# Mutating a nanobody against ribosomal protein bL17

The target is the bacterial large ribosomal subunit protein bL17.

Target sequence: MNHRKSYRKLGRRSDHRLAMMKNMTISLINAEQIETTVTRAKELRKFVERMITLGKKYNLANDDKAKAVHIYRQVFAFLRNEEATAKVCKEIAPRYTERNGGYTRIIKTDVRRGDSAELAIIELV

Starting nanobody, numbered sequentially along the chain: QVQLVESGGGLVQAGGSLRLSCAASGSISSTAIMGWYRQAPGKQRELVAAILGGGFTIYADSVKGRFTLSRDNAKNTVYLQMNSLKPEDTAVYYCNVFDGDDYWGQGTQVTVSS

Predicted complex (target, then binder):
């Protein structure tokens, strides 16, 4: 019988990690500010800023309704959440019309005592 | 697996009205994006209307003000009310459901005569 100890030490499986990142993205969209580890905040930033970029493209496609629906479907396909998709496309993305990138900020806060993980707040700017 | 049943197509004189229905069966999320596309002979399939998240509806410019899309979540059904129909609206109308994958109905013919 083969040993399997590498699975236990590598953390979550990749499909569970993607699901965690999607859920955290939804949480950040809804609350516009969340606390997590610095490492997770840096990874989360990539997903959230991609979603905001798509939301900006959705709004720029105003004269091409089919393109707008296509882009909206791209955001929905990732988030699988109607309220978060609507919020990013219709409420959040319009705030950044004059800005290209840099839609989030990460603020280191404290270190959790038991596991030494650095904590941070990630928020929309 | 999702099955879509369109109904309500037919022949109508210009200026008339039709109401299309699309009933979805099977396991559908209440958050699925639903809408209508159409295809005239020799042309590509084009958007007519879609219900997006938060109840927001988007219409092709050619039908805005004349067509109204609505959804009955209890029945998993979308309706397209088509008023002031024009010969240019003649096409096969397809119901679409998107939940990460596309689902299409078989289409219903709408013919508008002058």

All structures here are computed, not measured, so every effect on binding is a prediction.

## 1. F56L, Y59E, D102W

In the nanobody's CDR2, Phe56 rests against target Lys90 and Tyr59 grazes target Lys65. In CDR3, Asp102 forms a salt bridge with target Arg73.

Together these mutations are expected to hurt badly, and the candidate has no reliable pose. Tryptophan cannot supply the negative charge that pairs with Arg73, which may matter, though the other changes could share the blame. The starting design remains the baseline.

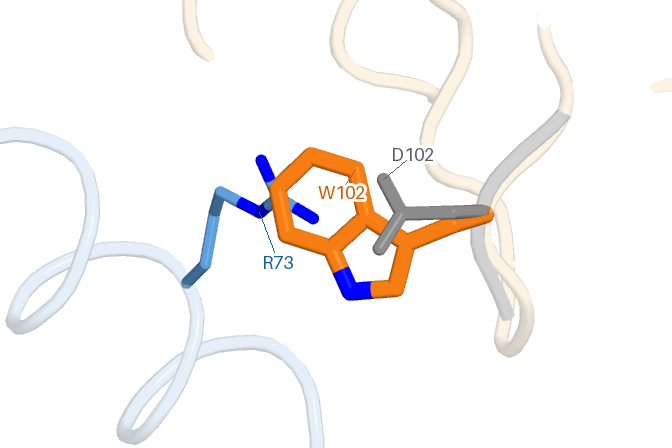
D102W is overlaid on the baseline pose near target Arg73, with the old side chain gray, the new one orange and the target blue. Throughout, dashed lines are the polar contacts of just the one model drawn; a bond that most other predictions lack is treated as absent in the text.

## 2. T31N, A50G, N96R

Binder Thr31 in CDR1 lies against target Glu82, Ala50 in CDR2 meets target Val69, and Asn96 in CDR3 just reaches target Arg73.

This set is expected to hurt severely and is dropped. No convincing complex emerges. Plausibly, the new arginine repels Arg73, while glycine removes the methyl group that meets Val69.

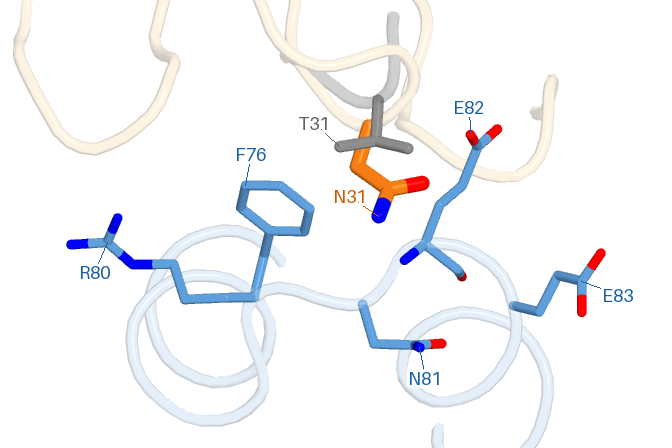
T31N is overlaid on the baseline pose beside target Phe76, Arg80 and Glu82.

## 3. L52I, G53F

These CDR2 neighbors both engage target Tyr72, Leu52 through side-chain packing and Gly53 through a backbone hydrogen bond.

The pair is expected to hurt a great deal, so the baseline stays. The binder's placement becomes uncertain. Glycine allows close approach and unusual backbone angles, and a phenyl ring may be incompatible with either, although L52I is not tested separately.

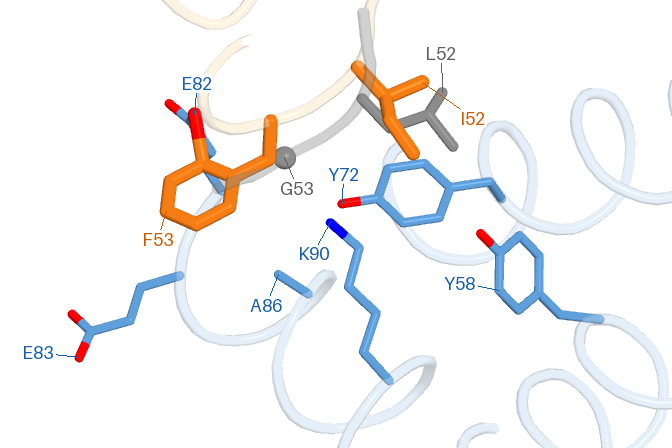
G53F and L52I are shown with target Tyr58, Tyr72, Glu82 and Lys90.

## 4. G53E, G55F, F56M

All three sites are in CDR2. The Gly53 backbone hydrogen-bonds to target Tyr72, Gly55 brushes target Glu82, and Phe56 contacts target Lys90.

Expected to hurt heavily, the candidate is set aside. It lacks a dependable pose, perhaps because replacing two glycines at once distorts the turn that faces the target.

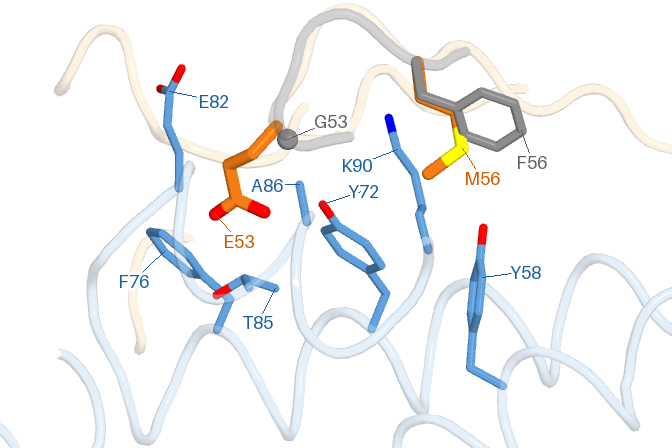
G53E and F56M appear among target Tyr72, Glu82, Ala86 and Lys90.

## 5. I58V, F98Y, D102E

Binder Ile58 in CDR2 covers target Lys65 and Val69. In CDR3, Phe98 sits against target Arg73, Phe76 and Ala77, and Asp102 pairs with Arg73.

Conservative as they are, these mutations are expected to hurt greatly and are not kept. Val58 retains both partners, Glu102 preserves the salt bridge, and binder Leu52 picks up Val69. Tyr98 loses Ala77, hinting that its hydroxyl suits this patch poorly, but the contacts do not explain so large a setback.

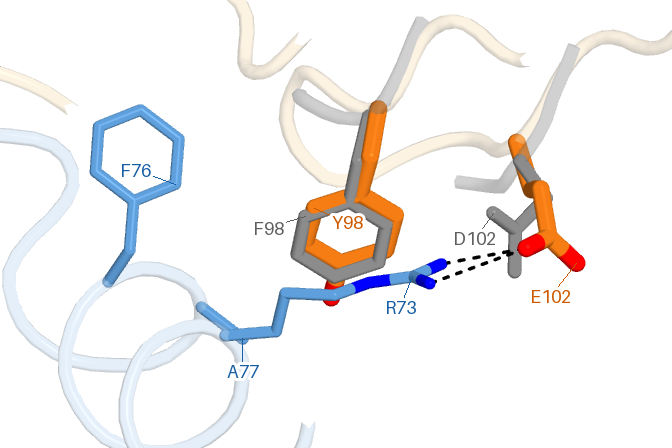
F98Y and D102E are drawn with target Arg73, Phe76 and Ala77.

## 6. S30G, D99S, D102L

Binder Ser30 in CDR1 has no lasting contact with the target. In CDR3, Asp99 makes a backbone hydrogen bond with target Arg80, and Asp102 bridges to target Arg73.

The combination is expected to hurt, and the baseline holds. Gly30 still has no steady partner, Ser99 only skims Phe76 and Arg80, and Leu102 hardly reaches Arg73. Binder Asn96 gains a hydrogen bond to Arg73, but that probably cannot make up for removing two acids beside target arginines.

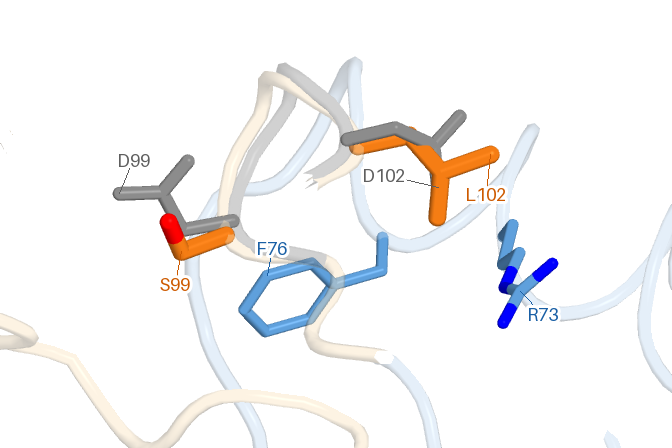
D99S and D102L are shown near target Arg73 and Phe76.

## 7. L52I, D102N

Binder Leu52 leans on target Tyr72, and binder Asp102 is the charge partner of target Arg73.

These two are expected to hurt substantially and are discarded. Ile52 keeps Tyr72 and adds target Tyr58, while Asn102 holds Arg73 through a hydrogen bond alone. Losing the charge pair is a likely cost, though isoleucine's branching near the backbone could also disturb CDR2.

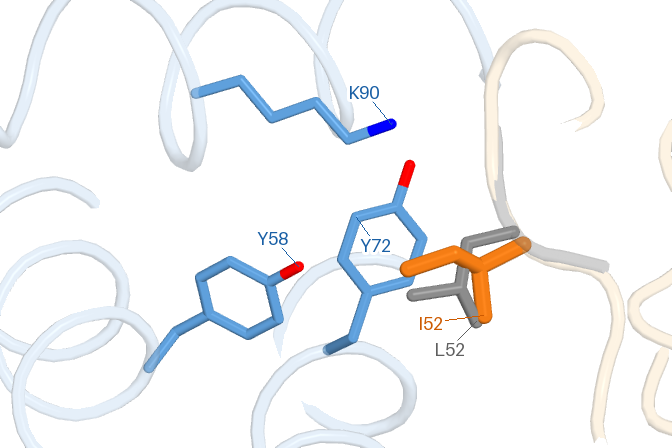
L52I is shown with target Tyr58, Tyr72 and Lys90.

## 8. G53Q, I58D, G100E

Binder Gly53 hydrogen-bonds through its backbone to target Tyr72, and Ile58 lies across target Lys65 and Val69. Gly100 in CDR3 lightly touches target Arg80.

The candidate is expected to hurt sharply and goes no further. Its pose is unresolved. Both new acids are introduced near positive residues, but any attraction may be outweighed by placing a charge against Val69 or giving position 53 a side chain.

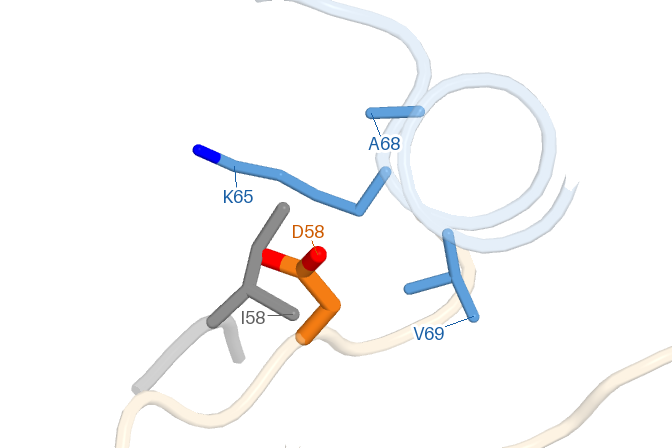
I58D appears beside target Lys65, Ala68 and Val69.

## 9. F56I, I58L

Within CDR2, Phe56 contacts target Lys90, and Ile58 contacts target Lys65 and Val69.

This pair is expected to help, and it becomes the new baseline. Ile56 reaches target Tyr72 as well as Lys90, whereas Leu58 makes only light contact with target Tyr58, Lys65, Ala68 and Val69. Binder Leu52 gains Val69, and the Gly54 backbone gains a hydrogen bond to Lys90. Two hydrogen bonds disappear, from binder Tyr37 to Arg73 and from Gly53 to Tyr72. CDR2 seems to settle into better nonpolar packing, though neither mutation can be credited alone.

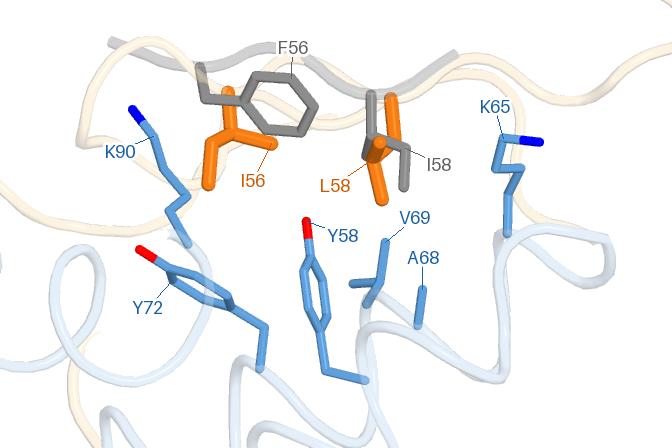
I58L and F56I are drawn with target Tyr58, Lys65, Ala68, Val69, Tyr72 and Lys90.

## 10. G54F, F98D

In the new baseline, the backbone of CDR2 Gly54 hydrogen-bonds to target Glu82 and Lys90. Binder Phe98 lies on target Arg73, Phe76 and Ala77.

The mutations are expected to hurt considerably and are rejected. No trustworthy binding arrangement remains. Aspartate could attract Arg73, but it cannot cover Phe76 and Ala77 as a ring does. The added bulk at 54 may also contribute.

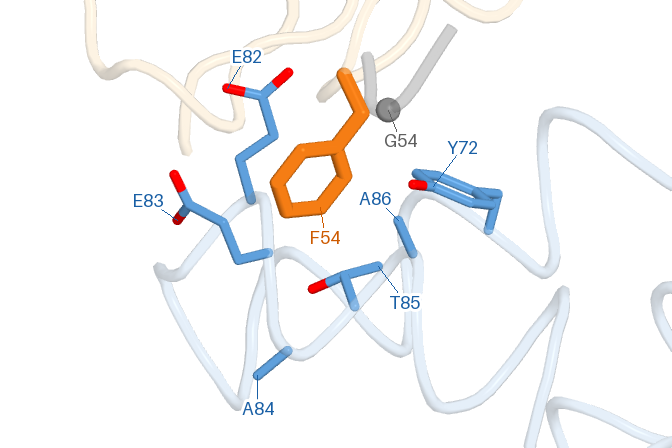
G54F is overlaid on the baseline pose near target Tyr72, Glu82, Glu83 and Ala86.

## 11. A50W, Y59N, G100L

Binder Ala50 meets target Val69. Binder Tyr59 has a glancing contact with target Lys65, as Gly100 does with target Phe76 and Arg80.

Here the changes are expected to hurt markedly, leaving the baseline in place. The binder finds no clear pose. One possibility is that tryptophan is too large for the space alanine occupies against Val69.

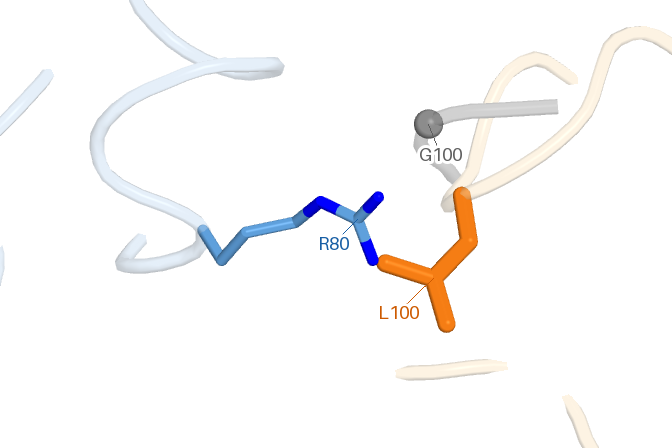
G100L is overlaid on the baseline pose next to target Arg80.

## 12. L52W, D102E

Binder Leu52 now spans target Val69 and Tyr72, while binder Asp102 makes its salt bridge with target Arg73.

The pair is expected to hurt badly and is not adopted. The modeled pose is unreliable. Since glutamate preserved the salt bridge in candidate 5, suspicion falls more on tryptophan crowding the site that leucine fills.

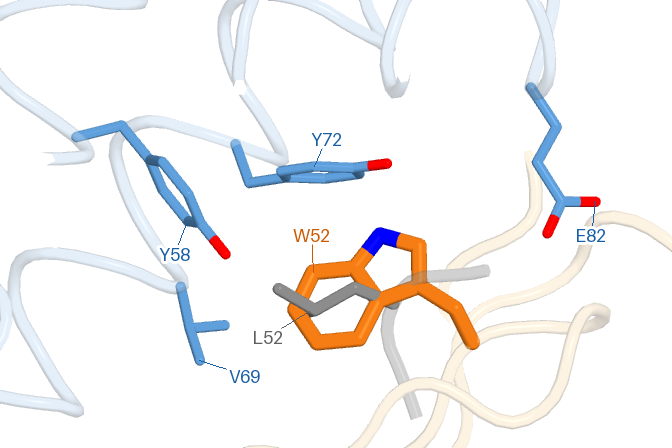
L52W is shown among target Tyr58, Val69, Tyr72 and Glu82.

## 13. Y59H, N96V

Binder Tyr59 only brushes target Lys65. In this baseline, binder Asn96 hydrogen-bonds to target Arg73.

Expected to hurt severely, this candidate is also dropped. It has no well-defined pose. Valine's side chain cannot accept a hydrogen bond from Arg73, which is one possible cause. The faint contact at 59 says little about histidine's part.

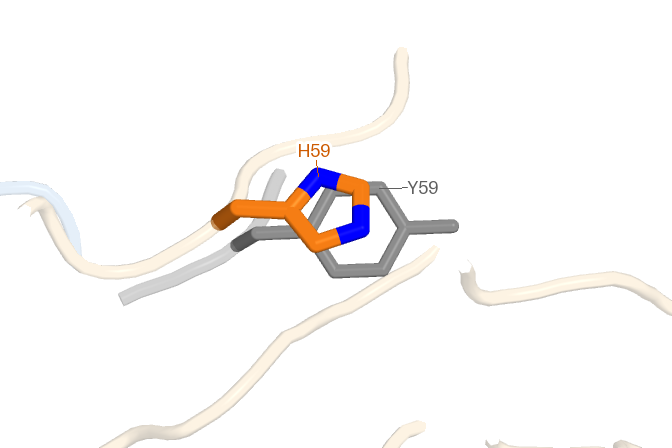
Y59H is shown with no target residue close enough to draw.

## 14. T31K, G54E

Binder Thr31 lies against target Glu82, and the backbone of binder Gly54 hydrogen-bonds to target Glu82 and Lys90.

These mutations are expected to make little difference, so the baseline is retained. Lys31 contacts Glu82 without forming a salt bridge. Glu54 trades the backbone bonds for packing against Glu82, Glu83 and Ala86, and binder Leu58 sits more firmly on Val69. Position 54 appears to have room for a side chain, but repulsion from nearby Glu83 may offset the added contact.

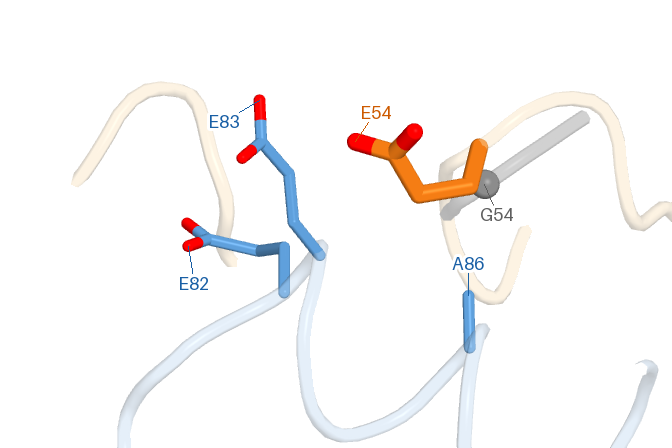
G54E is drawn with target Glu82, Glu83 and Ala86.

## 15. T31H, L58D, D102Y

Binder Thr31 touches target Glu82, and Leu58 skims target Tyr58, Lys65, Ala68 and Val69. Binder Asp102 pairs with target Arg73.

The trio is expected to hurt heavily and is left behind. No credible pose results. Likely liabilities are the lost charge at 102 and, as in candidate 8, an aspartate on a largely nonpolar surface.

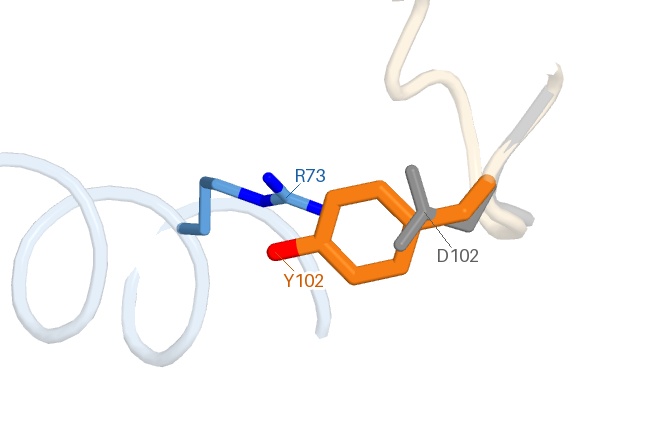
D102Y is overlaid on the baseline pose beside target Arg73.

## 16. L58S, F98Q

Binder Leu58 rests lightly on the target around Ala68 and Val69, and binder Phe98 covers target Arg73, Phe76 and Ala77.

Both together are expected to hurt greatly, and the baseline stands. The binder cannot be placed with confidence. Each mutation swaps a hydrophobic side chain for a polar one, probably weakening two separate areas of packing.

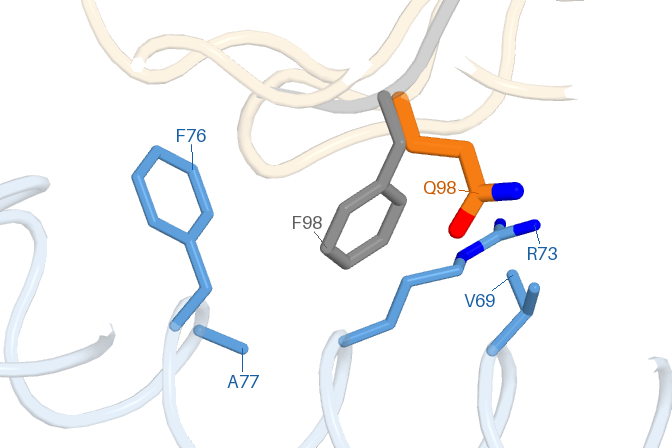
F98Q is overlaid on the baseline pose with target Val69, Arg73, Phe76 and Ala77.

## 17. G54Q, F98T

Binder Gly54 makes backbone hydrogen bonds with target Glu82 and Lys90. The ring of binder Phe98 meets target Arg73, Phe76 and Ala77.

This candidate is expected to hurt a great deal and is not carried forward. Its pose is indeterminate. The similarly sized glutamate was tolerated at 54 in candidate 14, so shrinking the ring to threonine is the likelier cause.

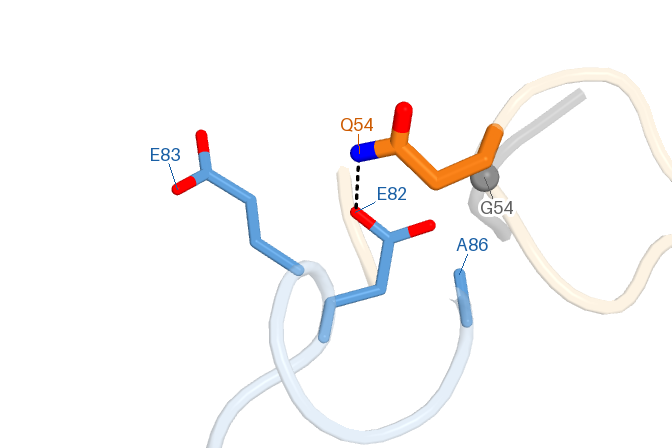
G54Q appears beside target Glu82, Glu83 and Ala86.

## 18. T31S, G54M, D102E

Binder Thr31 contacts target Glu82, the Gly54 backbone bonds to target Glu82 and Lys90, and Asp102 bridges to target Arg73.

The three mutations are expected to help, and they enter the baseline. Ser31 touches target Phe76 as well as Glu82, and Glu102 maintains the salt bridge. Met54 gives up the Lys90 bond but keeps the one to Glu82, and it lies along Glu82, Glu83 and Ala86. Methionine plausibly provides the packing seen with glutamate without the repulsion, although its share of the gain is not isolated.

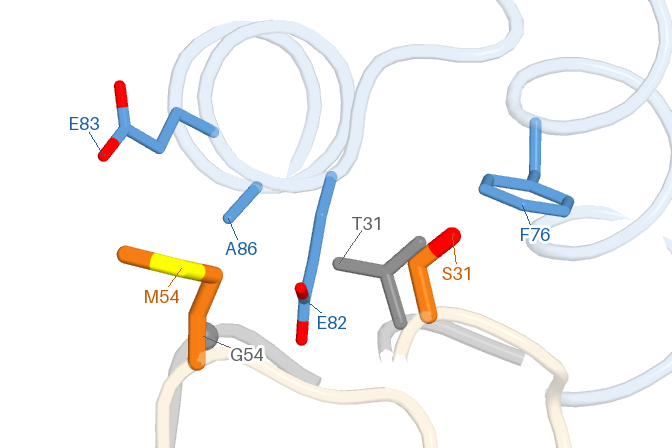
G54M and T31S are shown with target Phe76, Glu82, Glu83 and Ala86.

## The resulting design and what bL17 asks of a binder

The best design is candidate 18, which carries T31S, G54M, F56I, I58L and D102E. Its modeled interface is confident, and it is predicted to bind far better than the starting nanobody.

Final sequence: QVQLVESGGGLVQAGGSLRLSCAASGSISSSAIMGWYRQAPGKQRELVAAILGMGITLYADSVKGRFTLSRDNAKNTVYLQMNSLKPEDTAVYYCNVFDGDEYWGQGTQVTVSS

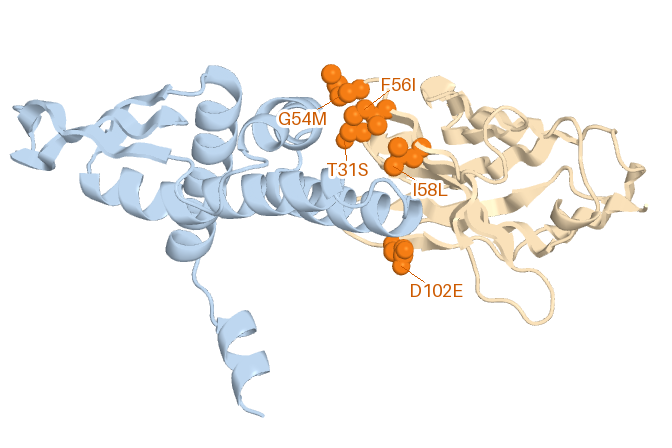
The final complex shows the target in pale blue and the binder in pale orange, with side chains that differ from the start as orange spheres.

The predictions favor nonpolar packing on a mostly helical target surface. Binder Ile33 and Phe98 cover target Arg73 and Phe76, with Ile33 also reaching Tyr72 and Phe98 reaching Ala77. Binder Leu47, Ala50 and Leu52 gather around target Val69, and Ile56 spans target Tyr72 and Lys90. At the acidic Glu82 and Glu83 edge, the favored combination has a small serine at binder position 31 and a flexible, uncharged methionine at 54.

The modeled interface also pairs binder acids with the target's positive residues: Asp61 with Lys65, Asp99 with Arg80, and Glu102 with Arg73. Either acid can make the bridge at 102, while every candidate with a neutral residue there is expected to hurt.

The predictions argue against replacing binder Phe98 or Gly53, putting tryptophan at 50 or 52, making 58 polar, or trading Asn96 for arginine or valine. Because every candidate changes several residues, these preferences are inferences from combinations of mutations.